# Shaping a minibinder against a LuxR-type helix-turn-helix domain

The target was a LuxR-type helix-turn-helix domain from a Bacillales protein, a compact fold of a family known for binding DNA. The site lay mainly on helices and a short connecting loop, and the 92-residue minibinder met it with its second and third helices.

Target sequence: MKSDGKEYGLTKRELEILNLLSQGIRYKTIASKLYLSNGTVRNYASTLYDKLEVKNQEEAVQKARDTGLLS

Starting binder: HKLSKKQQKLAIKLAEKSIKFLKKFIKKEPKKEQLAEDAIFDANHLIKDAKKNRKKKAIQDADNIIRLFKQMGLAETKEGKKLIKLYKELIN

Computed backbone of the complex, before any changes:
């Protein structure tokens, strides 16, 4: 069952971006899909990594798999 | 390299004003709520980056906000044009 991210303080938007990152979708494509600038996506990713206590995308995706944040 | 004290205060004031404006905007334009929340998110980042004197990141935050304002149609309004102009002055 998919976690809603409350234990990490993830917002719906942050979960949405984490889900897209886990699918291997690049920041530029995420920005296009969500009608955001690349910079806004980077701000979300940086905050997401801080909340998950990880350093980068690879670690964020792995932690999300380990903790049930992904479908 | 680093923001002057005046630039830090201006960035923080502008971001705070933007957050207040955007919260009212959501009430008037609920279909654009997510875009407005994205802009509030970047405005809070601008406050943080300005307080920590991270000039490059503060400039990126301001640019992000300008792009979101344009997506919300605010470039066509008097209030939106004024805020966009002030953000552009901060970047330059």

All structures and binding outcomes described here were computed, and none was measured.

In the starting model, binder helix 2 laid Gln34 against the target's Arg13 and Phe41 against its Asn43, Tyr44 and Thr47, while binder Asp38, Asp42 and His45 made polar contacts. On helix 3, Asp61 hydrogen-bonded to target Asn43, and Asn64 to target Ser37 and the Gly39 backbone. Each mutant was made from the working design, the best one up to that point, and compared with it.

## Asp38 and the helix 3 edge

For binder Asp38 to Val, the prediction was that binding went down. The aspartate had formed a salt bridge with target Arg13, hydrogen-bonded to Tyr44, and packed against Leu36 and Tyr44. Valine offered neither charge nor a hydrogen-bonding group, which may be why the mutant could not be placed reliably.

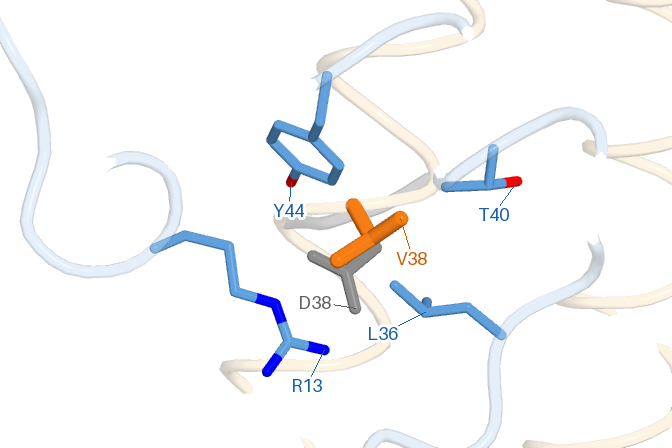
Asp38 to Val, laid onto the earlier pose, with the old side chain gray, the new one orange, and target Arg13, Leu36, Thr40 and Tyr44 blue. Each close-up shows one of several predicted models, with close polar atoms joined by dashes; the description keeps to bonds found in a majority of the models.

After Leu68 to Asn, the binder likely bound as before. Leucine had only grazed target Tyr35, Leu36 and Thr40, and asparagine brushed Ser37 and Thr40. Binder Gln71 lost its hydrogen bond to the target's Tyr35 backbone at no apparent cost. Leu68 stayed.

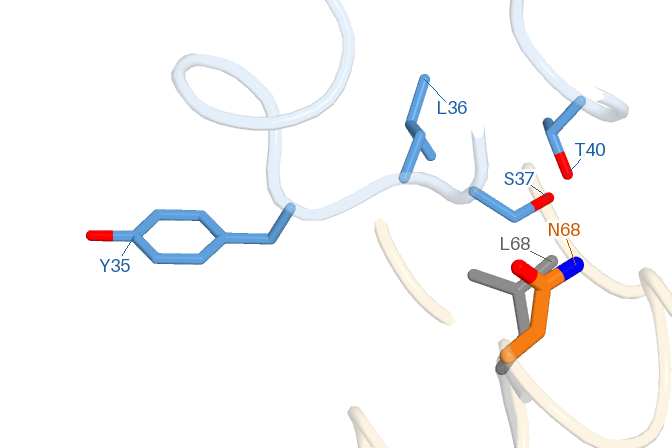
Leu68 to Asn, with target Tyr35, Leu36, Ser37 and Thr40.

Changing binder Asp38 to Trp hurt predicted binding, and no trustworthy pose emerged. A bulky indole could not replace the carboxylate's pairing with target Arg13, and it may also have been hard to fit beside Leu36 and Tyr44.

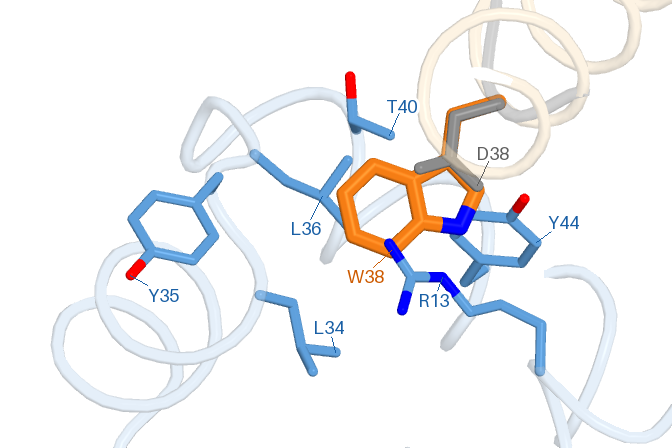
Asp38 to Trp, laid onto the earlier pose, with target Arg13, Leu34, Tyr35, Leu36, Thr40 and Tyr44.

Asp38 to His was computed to reduce affinity, again leaving the binder's placement uncertain. Histidine can hydrogen-bond but carries no negative charge, so polarity alone seemed insufficient opposite target Arg13 and Tyr44.

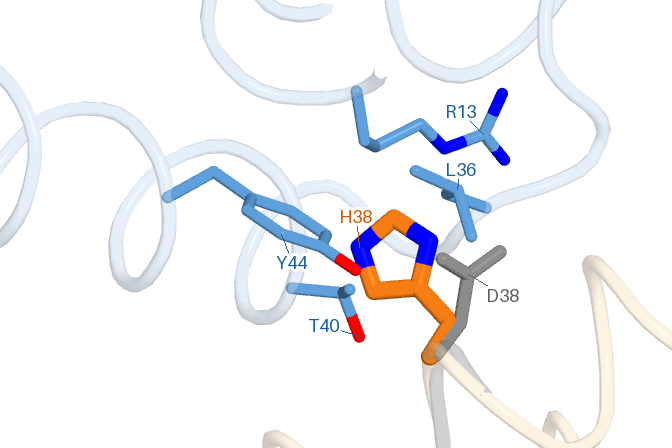
Asp38 to His, laid onto the earlier pose, with target Arg13, Leu36, Thr40 and Tyr44.

The Arg67 to Leu mutant was predicted to be neither stronger nor weaker than the working design. Both side chains made only glancing contact with target Ser37, suggesting that the binder's positive charge did little here. The mutation was not kept.

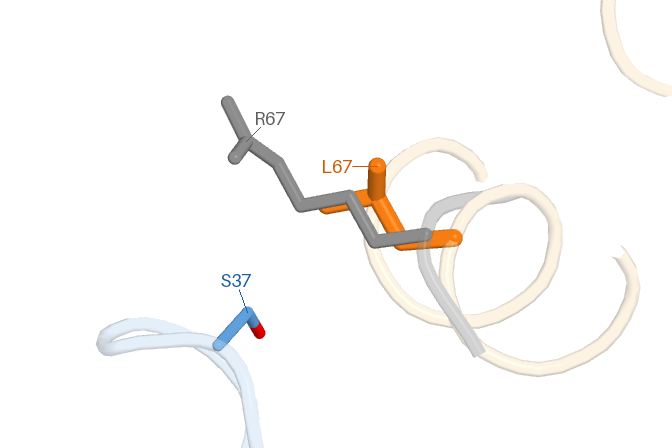
Arg67 to Leu, with target Ser37.

For binder Gln71 to Met, computed binding was flat. Methionine traded the hydrogen bond to the target's Tyr35 backbone for packing against that residue, while binder Asp38 stopped packing on target Tyr44. These changes may have offset one another or simply mattered little, and Gln71 remained.

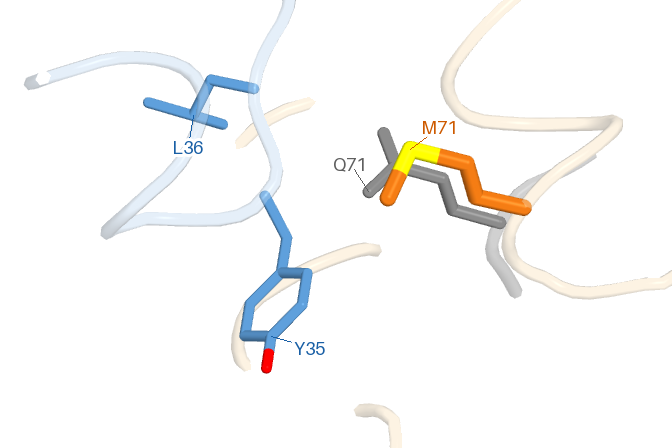
Gln71 to Met, with target Tyr35 and Leu36.

With Leu68 changed to Ser, the binder was expected to hold about as well as before. The small serine made no lasting contact with the target, and binder Asn64 lost its hydrogen bond to the target's Gly39 backbone. Leucine's light touch apparently counted for little, and the working design stood.

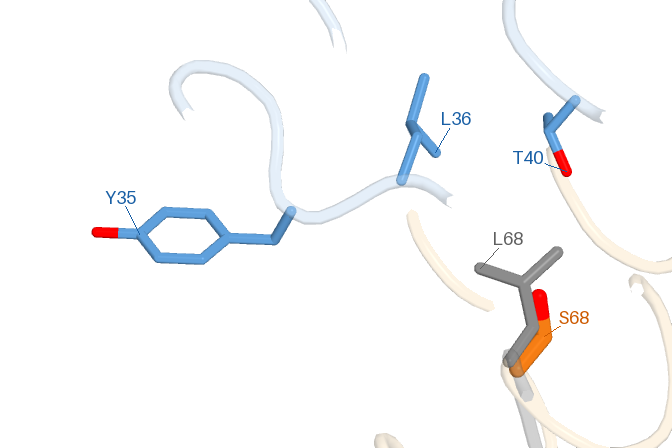
Leu68 to Ser, with target Tyr35, Leu36 and Thr40.

The Arg67 to Phe mutation helped predicted binding. Where arginine had skimmed target Ser37, the ring packed against both Leu36 and Ser37. Binder Leu68 also settled onto target Leu36, although Gln71 gave up its backbone hydrogen bond. Since leucine at 67 had made no difference, the gain probably came from the ring's reach and broad face more than from hydrophobicity alone. This mutant became the working design.

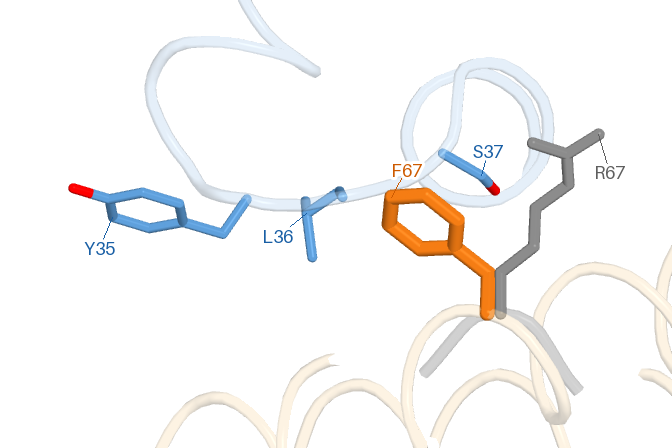
Arg67 to Phe, with target Tyr35, Leu36 and Ser37.

## Helix 2 around the target's Arg13 and Tyr44

In the Phe67 background, binder Asp38 to Asn was computed to reduce affinity sharply, with no dependable pose. Asparagine is nearly the same size and shape as aspartate but is neutral, so this pointed to the salt bridge with target Arg13 as an important part of the position's role.

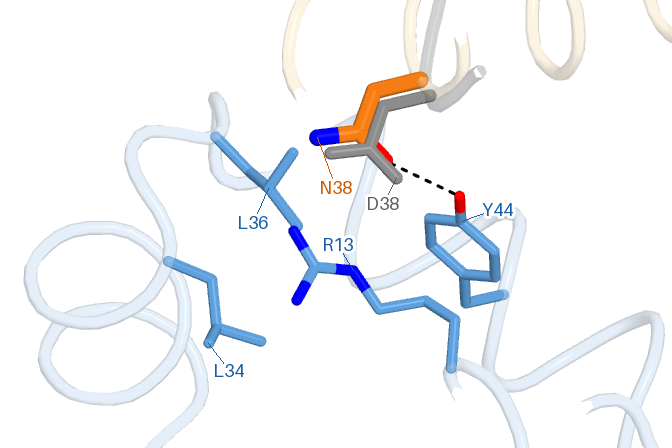
Asp38 to Asn, with target Arg13, Leu34, Leu36 and Tyr44.

The Asp38 to Arg mutant was a far weaker binder in the prediction, and its docking was unresolved. In the original arrangement, it would have set a long, positive side chain near the target's Arg13, plausibly turning attraction into repulsion.

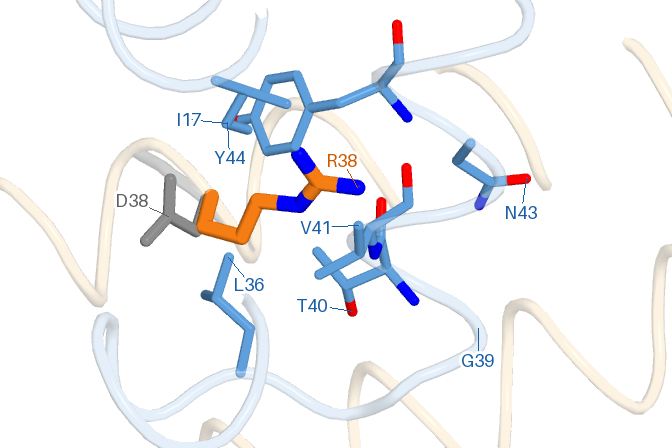
Asp38 to Arg, laid onto the earlier pose, with target Ile17, Leu36, Gly39, Thr40, Val41, Asn43 and Tyr44.

Binder Leu35 to Ile left modelled binding level. Leucine had packed against the target's Tyr35, whereas the β-branched isoleucine scarcely reached it. That contact appeared dispensable, but the mutation offered no gain and was dropped.

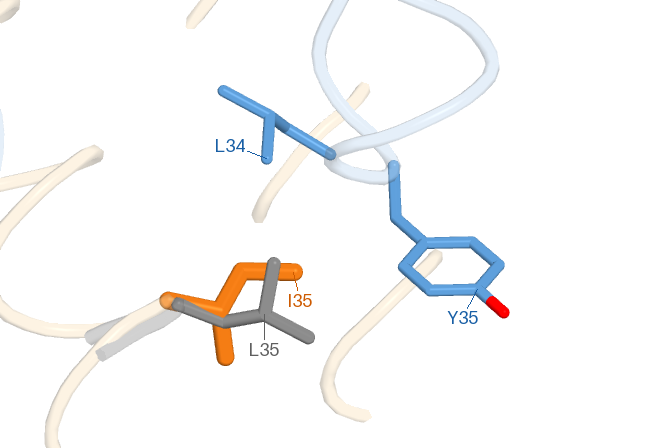
Binder Leu35 to Ile, with target Leu34 and Tyr35.

After Glu37 to Met, the binder likely bound much more loosely, and no convincing complex was modelled. The glutamate had made only marginal contact with target Tyr44, so direct contacts did not explain the size of the loss.

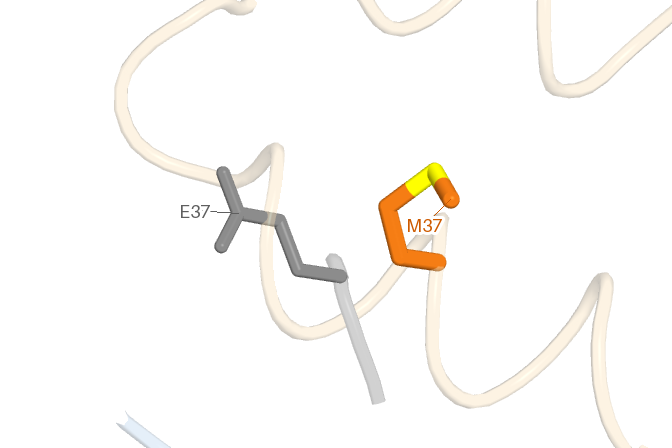
Binder Glu37 to Met, with no target residue close enough to be drawn.

## Helix 2 along the target's Thr40 to Thr47 stretch

Changing binder Asp42 to Tyr badly hurt predicted binding and left the pose in doubt. The aspartate had hydrogen-bonded to target Thr40 and Asn43 while packing against Thr40. Tyrosine's hydroxyl sits at the end of a large ring and probably could not reproduce those short-range bonds.

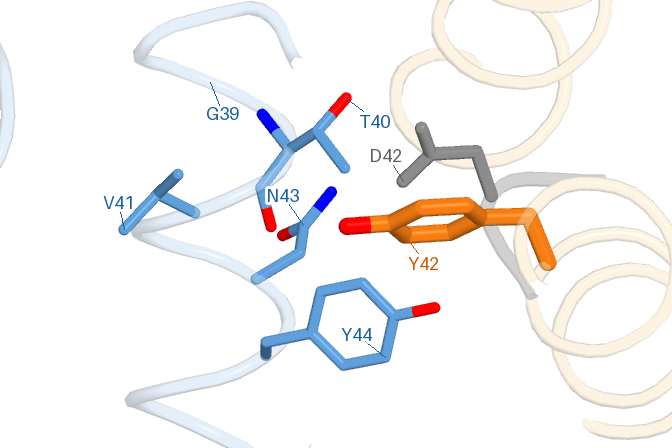
Asp42 to Tyr, with target Gly39, Thr40, Val41, Asn43 and Tyr44.

Binder His45 to Phe was computed to enhance affinity greatly. Histidine had packed on target Asn43 and hydrogen-bonded to Thr47, and phenylalanine kept only the packing. The contacts alone therefore did not account for the gain, though a nonpolar ring may have been cheaper to remove from water. Phe45 joined Phe67 in the working design.

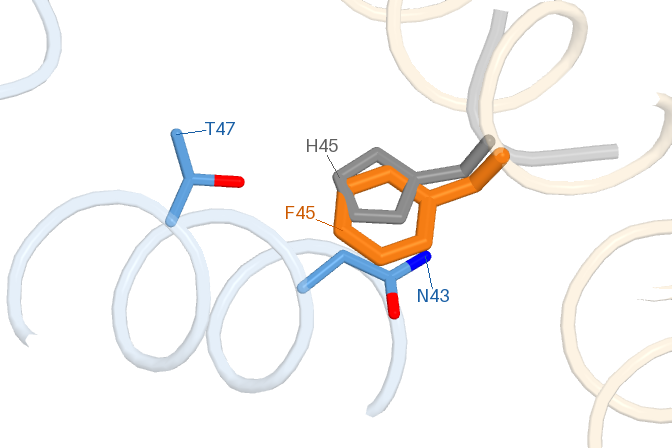
His45 to Phe, with target Asn43 and Thr47.

## The helix 2 carboxylates

Built on that double mutant, Asp38 to Glu was predicted to be much the weaker binder, without a reliable pose. Glutamate preserved the charge but added a methylene. Read alongside the asparagine result, this suggested that engaging target Arg13 and Tyr44 together required a carboxylate at aspartate's particular reach.

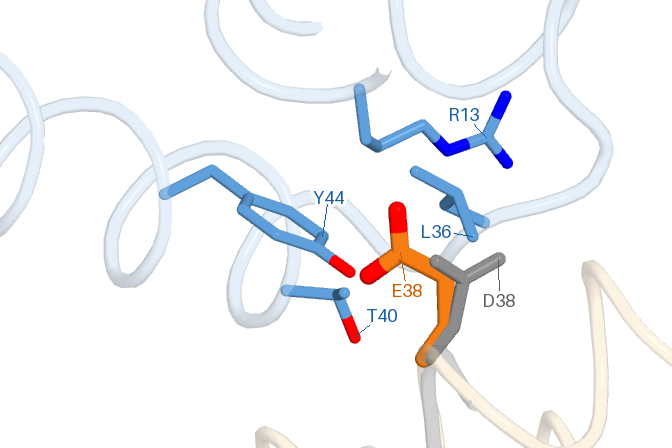
Asp38 to Glu, laid onto the earlier pose, with target Arg13, Leu36, Thr40 and Tyr44.

For binder Asp42 to Leu, predicted binding fell steeply. Leucine still packed on target Thr40 but could not hydrogen-bond to it or to Asn43. Helix 3 lost packing too, from Gln60 and Asn64 onto target Gly39 and from Phe67 onto target Ser37. As with tyrosine, the missing polar contacts were a likely cause, and here they may have been helping to seat both helices. Asp42 stayed.

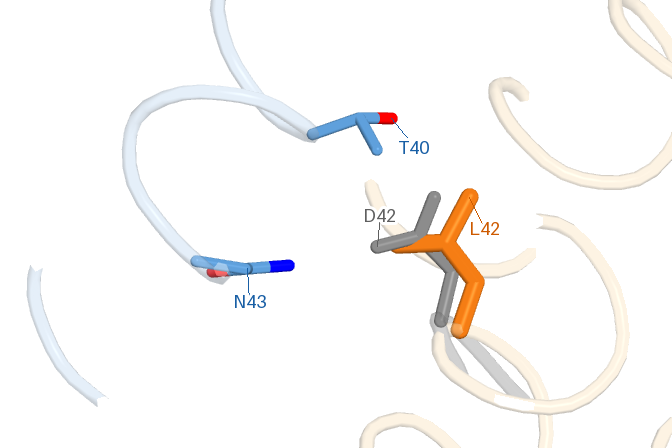
Asp42 to Leu, with target Thr40 and Asn43.

## The whole interface

The best design overall carried Arg67 to Phe and His45 to Phe. It was predicted to bind far better than the starting design, with a confidently modelled interface.

Final binder: HKLSKKQQKLAIKLAEKSIKFLKKFIKKEPKKEQLAEDAIFDANFLIKDAKKNRKKKAIQDADNIIFLFKQMGLAETKEGKKLIKLYKELIN

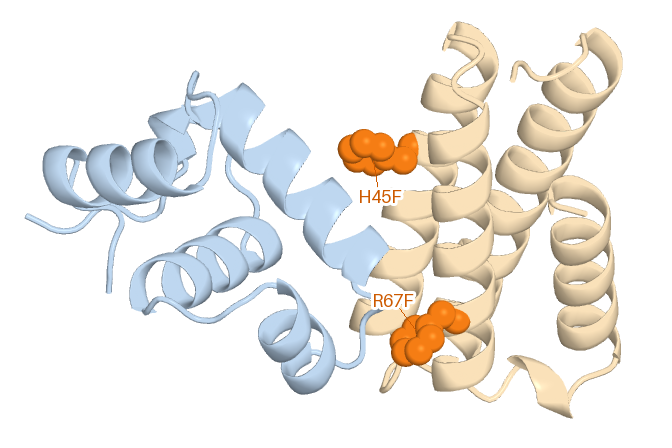
The final complex, with the target pale blue, the binder pale orange, and the side chains that differ from the start as orange spheres.

For this target, the predictions favored two short carboxylates on binder helix 2: Asp38 facing target Arg13 and Tyr44, and Asp42 facing target Thr40 and Asn43. They also favored aromatic rings at binder position 45, against target Asn43, and at 67, over target Leu36 and Ser37. Binder Gln34, Phe41, Asp61 and Asn64 supplied further contacts in both the starting and final models, but were never mutated.

Binder positions 35, 68 and 71 tolerated the substitutions tried, although 68 was varied only before it came to pack on target Leu36. The predictions argued against replacing either central aspartate, even with asparagine or glutamate at 38, and against treating binder Glu37 as free to change because it made so little contact.